# Designing a minibinder against a Chloroflexota clan AA aspartic protease

Target, a clan AA aspartic protease from a Chloroflexota bacterium: MTQRIHLSLPPWAVDNVVLLNVRLNDRILIRMLLDTGAKYTIITSAVAGQLGLNLANARQVPVTTATQPEIATLTAIDQVDVHGLVLRQVETAILDLPVALRVDGLLGMSFLKRCRLTADFPQRFLDLETDAS

Starting binder: DIVLDFIRRNREEILSLVREVAKKPHLLSKNYEVDGFIVAIFREEYGYDVIVWKKGGQDEEEFFVPAEN

Folding the sequences together gives this model.
Amino acid sequence: MTQRIHLSLPPWAVDNVVLLNVRLNDRILIRMLLDTGAKYTIITSAVAGQLGLNLANARQVPVTTATQPEIATLTAIDQVDVHGLVLRQVETAILDLPVALRVDGLLGMSFLKRCRLTADFPQRFLDLETDAS
Amino acid sequence: DIVLDFIRRNREEILSLVREVAKKPHLLSKNYEVDGFIVAIFREEYGYDVIVWKKGGQDEEEFFVPAEN
Repeated sequence: MTQRIHLSLPPWAVDNVVLLNVRLNDRILIRMLLDTGAKYTIITSAVAGQLGLNLANARQVPVTTATQPEIATLTAIDQVDVHGLVLRQVETAILDLPVALRVDGLLGMSFLKRCRLTADFPQRFLDLETDAS
Repeated sequence: DIVLDFIRRNREEILSLVREVAKKPHLLSKNYEVDGFIVAIFREEYGYDVIVWKKGGQDEEEFFVPAEN
């Protein structure tokens, strides 16, 4: 079954960033920056704590963020829900982000590569679609 | 609207949760579970954006709480 969403972008989003409200595990809602340059989806340590993630055996991986290489704990989030489009078992790195970004995480390629993504900045919309759910 | 009804009945508890977030200036957001609803509170420049939904549902309601003086 195909999942599709169509999001209108506010005028100020097209000038700077695409910011999305994302539900995790139907337990928390966070704000994430859409980032096709990030290999993994990223959440902060505060978000991981709110989810109650068990990271005892999680492995460490290198992550290149906007500023410099970091080492992050890698886990999988059971449900990542973008306005009703839900993907399961999304590879997610836990990494604290620069305060200046003012976001709770990055929605990266570990999520986005499983979607057909269409962005039209002149028309101010974003479409996400999966082939099956 | 079940989410609006929840917000109306629980207004004072939701505002007390906003005040808890206000006490922690480094915190960008915090989520609370109340009676099967999620109350997500986000720090903004002049106050707090609050989003509420019932677990398992897609409907949500959003409102803004201005910062106290």

All structures and outcomes here came from computational prediction, and none was confirmed by experiment.

## Around target R23, Q50 and L29

The first variant was E60->Q + E62->R. The binder's loop residue E60 formed a salt bridge with target R23, while E62, on strand 4, grazed target R31. With these edits, predicted affinity slipped. Q60 hydrogen-bonded to R23, and R62 found no stable partner. Removing negative charge beside target arginines probably weakened the attraction.

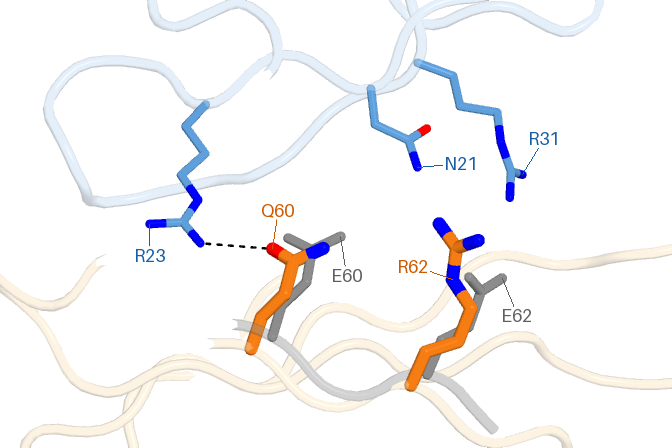
E60->Q + E62->R near target N21, R23 and R31, with old side chains gray, new ones orange and target residues blue. In every panel, a dashed line is a polar contact in that particular model; some don't hold up in repeat predictions, and the text doesn't count them.

In K30->L + D59->K, the original K30 on strand 1 brushed target Q50, and D59 in a loop brushed target R23. This variant showed improved predicted binding and became the parent sequence. L30 packed against Q50, while K59 stayed marginal. Binder S29 also gained a backbone hydrogen bond to Q50, and E60 settled against R23. Leucine may have seated the strand better, though neither edit was tested alone.

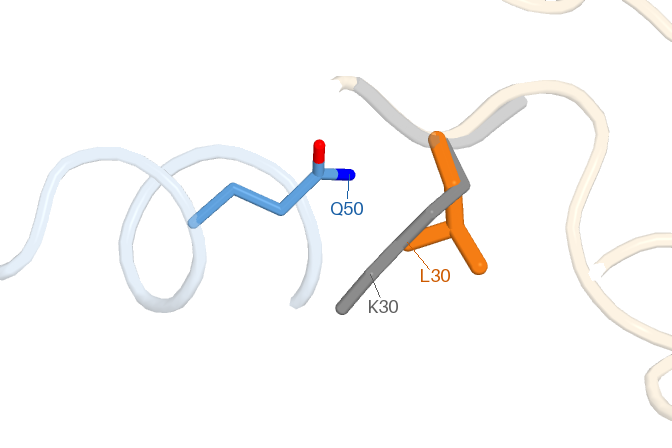
K30->L beside target Q50.

Next came I51->V + K55->W. I51 on strand 3 rested against target L29, and the loop residue K55 skimmed target D26 and R27. The predicted outcome was a large loss of binding. W55 reached target R23 and D81, but V51 had no lasting contact. The shorter valine may have left a gap over L29.

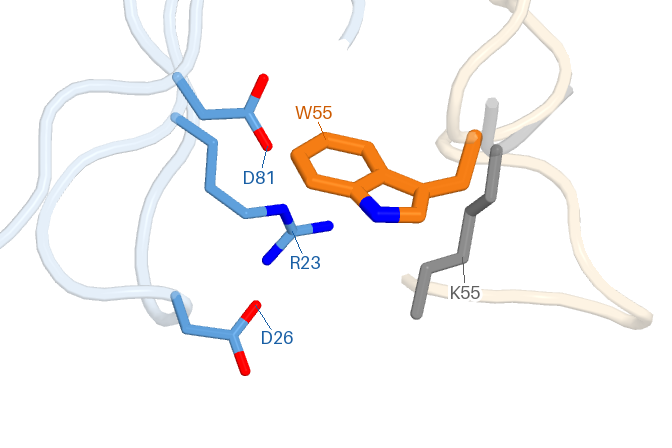
K55->W with target R23, D26 and D81, the old binder superimposed on the new pose.

I38->E + F42->D changed strand 2, where I38 lay against target R27 and F42 covered target L29, I30 and R31. This was likely a major setback. No reliable bound arrangement emerged. Despite the nearby arginines, carboxylates were presumably poor substitutes for hydrophobic packing.

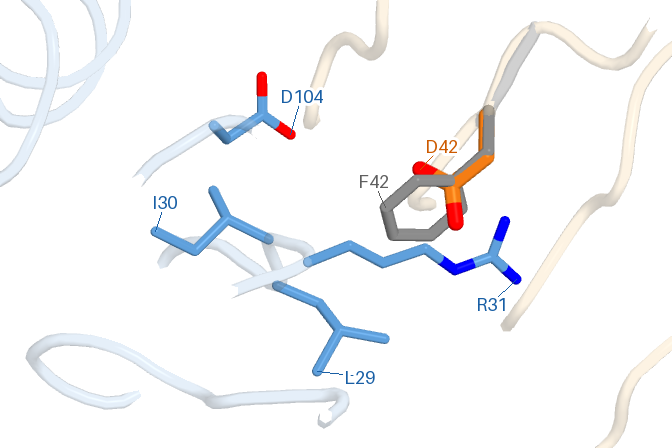
F42->D with target L29, I30, R31 and D104, the variant superimposed on the earlier design's pose.

L27->V + K55->N altered loop residues at the fringe: L27 just reached target A46, and K55 skimmed target D26 and R27. According to the model, the pair sharply decreased binding. V27 lost its contact, and N55 only grazed D26. Such small contact changes did not explain the size of the drop.

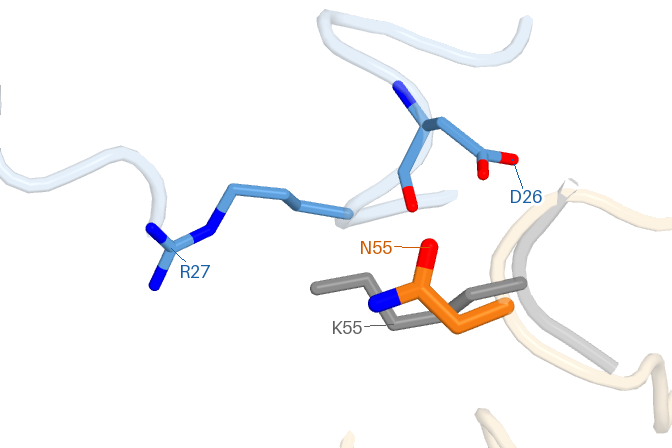
K55->N near target D26 and R27.

I51->F + E60->W put aromatics in place of the isoleucine on target L29 and the glutamate paired with target R23. Predicted binding was greatly diminished. F51 still met L29, W60 spread across target N21, R23, L29 and H83, and binder W53 picked up target R27. However, the salt bridge disappeared, as did binder S29's backbone bond to target Q50. Broader packing apparently could not replace those polar interactions.

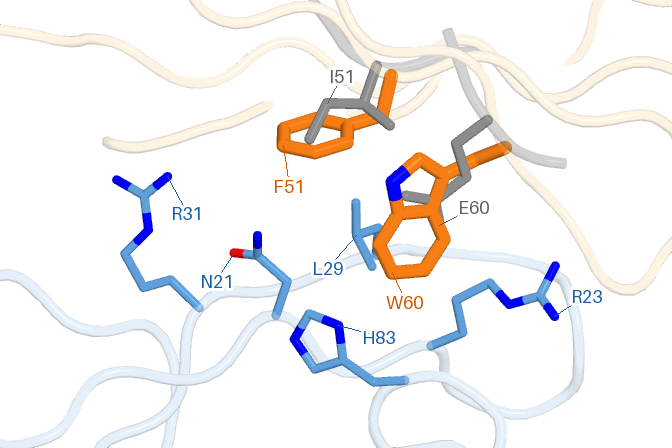
I51->F + E60->W among target N21, R23, L29, R31 and H83.

## The binder's sheet and the target's D26 loop

In S29->L + F42->D, the original strand 1 serine hydrogen-bonded to target D104 and, through its backbone, to Q50, while F42 covered target L29 through R31. Here modelled affinity plunged, and the binder could not be placed with confidence. Leucine cannot supply serine's hydroxyl, but F42->D had already appeared in a similar collapse and may have been enough by itself.

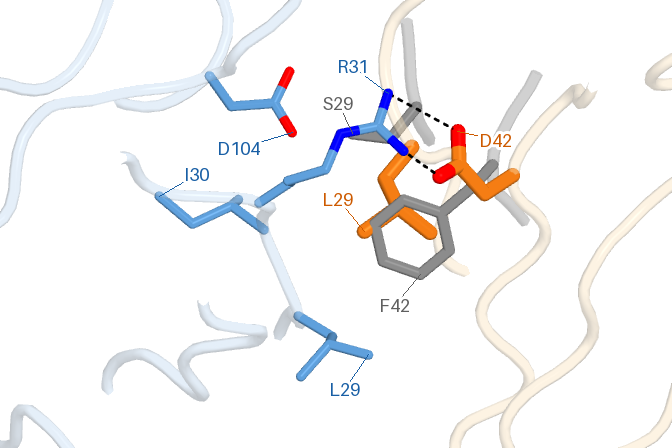
S29->L + F42->D near target L29, I30, R31 and D104.

D49->F + K55->M replaced a strand 3 aspartate that paired with target R31, plus the lysine skimming target D26 and R27. The variant showed reduced predicted binding. F49 made no consistent contact, M55 remained peripheral, and binder W53 traded target I28 for R27. The missing salt bridge was the most plausible cause.

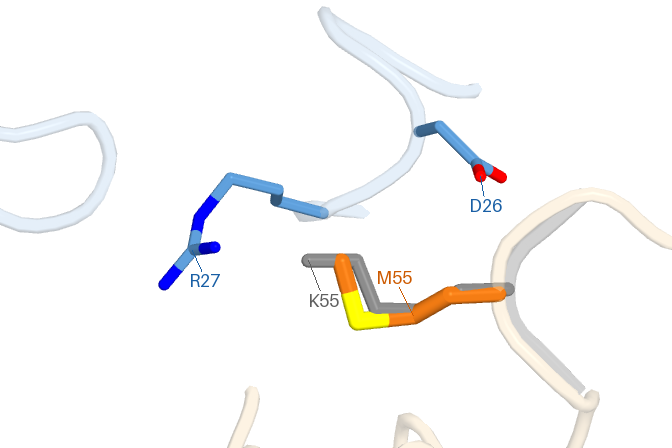
K55->M near target D26 and R27.

K55->Y + E62->Q changed the light contacts with target D26 and R27, and with target R31, respectively. The computed outcome was a steep loss of binding. Y55 packed against D26 and R27, Q62 made no steady contact, and binder W53 again shifted from target I28 to R27. Backbone hydrogen bonds from binder S29 to target Q50 and binder Q58 to target R23 vanished, suggesting that the tyrosine may have nudged the binder out of position.

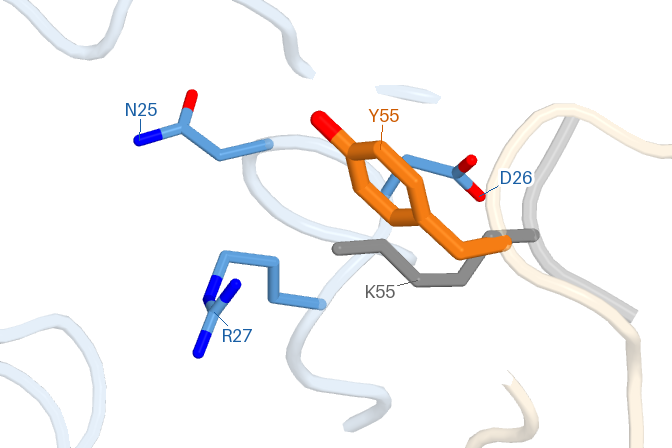
K55->Y beside target N25, D26 and R27.

L30->A + I38->N replaced the side chains lying against target Q50 and R27, respectively. The prediction marked this as a setback. A30 no longer reached the target, N38 hydrogen-bonded to the backbone of target D26, and binder S29 and N31 lost their backbone bonds to Q50. The new polar contact probably did not make up for the lost hydrophobic bulk.

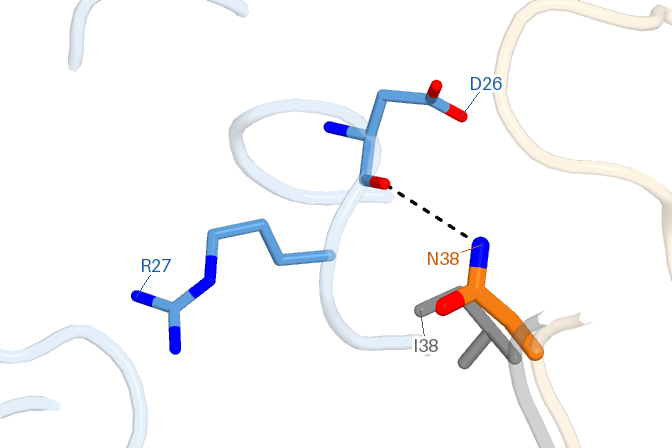
I38->N near target D26 and R27.

## Binder strands 1 and 2 along target I28 to R31

N31->R + I51->E came next. Binder N31, on strand 1, touched target I28, hydrogen-bonded to the backbone of target L29 and used its own backbone to bond with Q50. I51 also rested on target L29. According to the model, these edits drastically decreased binding, leaving no dependable pose. Arginine may have been too long for the site, and glutamate would have put a charge against a hydrophobic side chain.

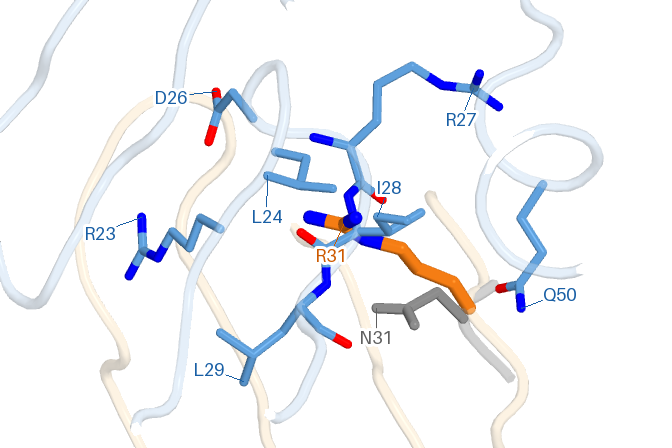
N31->R with target R23, L24, D26, R27, I28, L29 and Q50, the variant superimposed on the earlier design's pose.

E20->D + N31->S paired a helix 1 position that had no stable target contact with the same asparagine beside target I28, L29 and Q50. Predicted binding was enhanced, and this became the parent sequence. D20 stayed out of contact. S31 kept the I28 contact and the hydrogen bond to the L29 backbone, but its bond to Q50 was gone, and binder W53 lost target I28. The contacts did not explain the gain. Serine may have fitted more comfortably, though D20 could also have contributed.

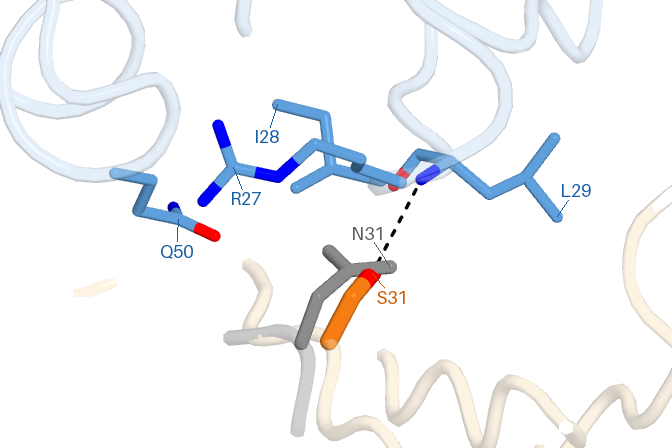
N31->S beside target R27, I28, L29 and Q50.

S31->G + E44->Y removed that serine, which met target I28 and the L29 backbone, and a strand 2 glutamate salt-bridged to target R31. With this pair, computed affinity fell steeply, and the model found no convincing complex. Glycine has no side chain to hydrogen-bond with and can loosen a strand, while tyrosine lacks glutamate's charge. Either could have been responsible.

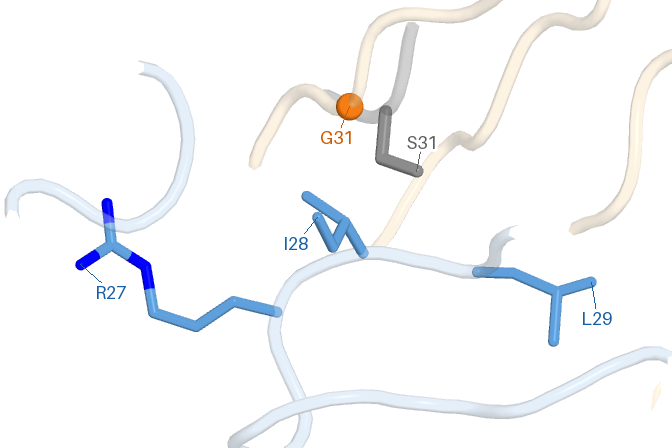
S31->G near target R27, I28 and L29.

In L28->Y + L30->H, the binder's original loop residue L28 nestled against target R102, V103 and D104, and L30 against target Q50. The variant showed reduced predicted binding. Y28 retained R102 and hydrogen-bonded to the backbone of target V99, but left V103 and D104. H30 still met Q50, although binder S29's backbone bond to it was lost. The rings may have fitted these surfaces less well than leucines.

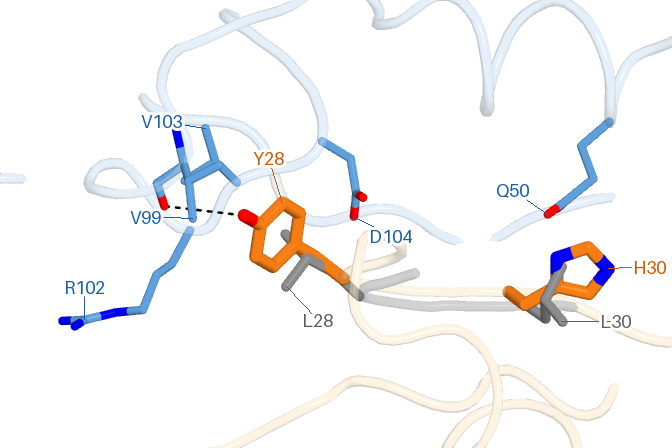
L28->Y + L30->H with target Q50, V99, R102, V103 and D104.

F42->Y + E44->L changed the ring covering target L29, I30 and R31, and the glutamate paired with R31. The predicted outcome was a heavy loss of binding. Y42 kept R31 and hydrogen-bonded to the backbone of target R102, but left L29 and I30, while L44 merely grazed R31. Binder A40 lost target L29, and E60 lost its packing against target R23. The hydroxyl may have drawn the ring off its hydrophobic patch, compounding the lost salt bridge.

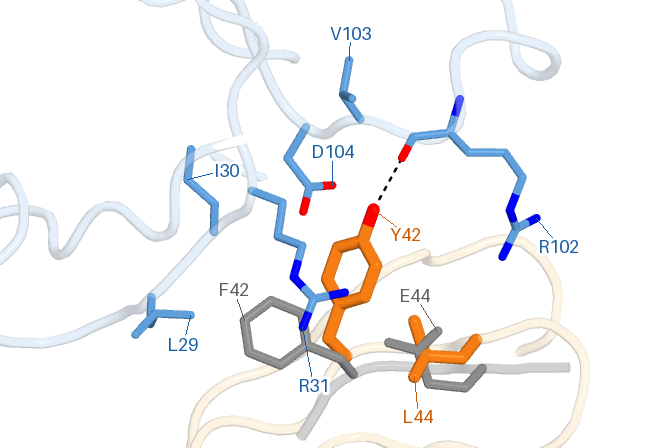
F42->Y + E44->L with target L29, I30, R31, R102, V103 and D104.

S29->F + E44->W replaced the serine bonded to target Q50 and D104 and the glutamate paired with target R31. This was likely a severe setback, with no trustworthy pose predicted. Both edits exchanged a polar partner for a bulky ring, so crowding and unsatisfied target charges were plausible causes.

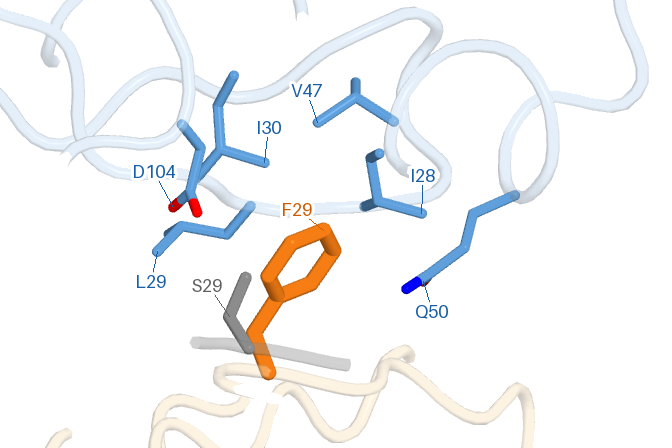
S29->F near target I28, L29, I30, V47, Q50 and D104.

## The interface as a whole

The best design carried E20->D + K30->L + N31->S + D59->K. It had a confidently modelled interface and was predicted to bind far better than the start.

Final binder: DIVLDFIRRNREEILSLVRDVAKKPHLLSLSYEVDGFIVAIFREEYGYDVIVWKKGGQKEEEFFVPAEN

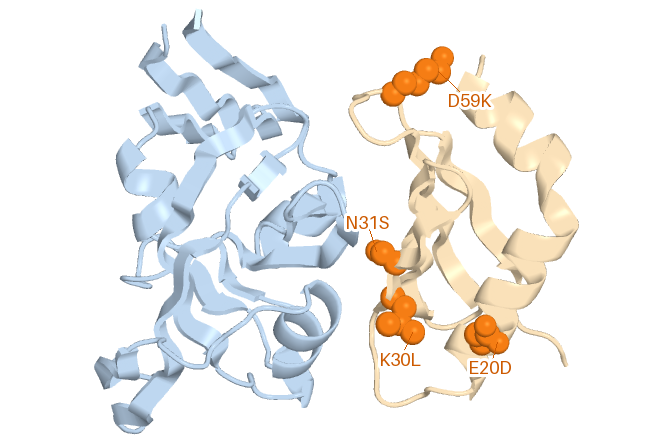
The final complex, with the target pale blue, the binder pale orange and side chains that differ from the start as orange spheres.

Because every variant combined edits, the preferences at individual positions remained inferences. The predictions favored hydrophobic cover for target L29, supplied by binder A40, F42, I51 and W53, with I38 against target R27. They also favored acidic partners for the flanking arginines: binder E44 and D49 for target R31, and E60 for target R23. The binder's G56 to Q58 loop added backbone hydrogen bonds to target D26 and R23.

In and just before strand 1, the predictions favored leucine at binder position 28 against target R102 to D104, and at 30 against target Q50. Small hydrogen-bonding side chains suited position 29, facing target D104, and position 31, facing the target L29 backbone.

They disfavored putting charge into the hydrophobic patch, giving up salt bridges, and replacing either serine with something bulky. Every variant that replaced binder K55 also fared worse, and even where new aromatic rings added contacts, predicted binding fell.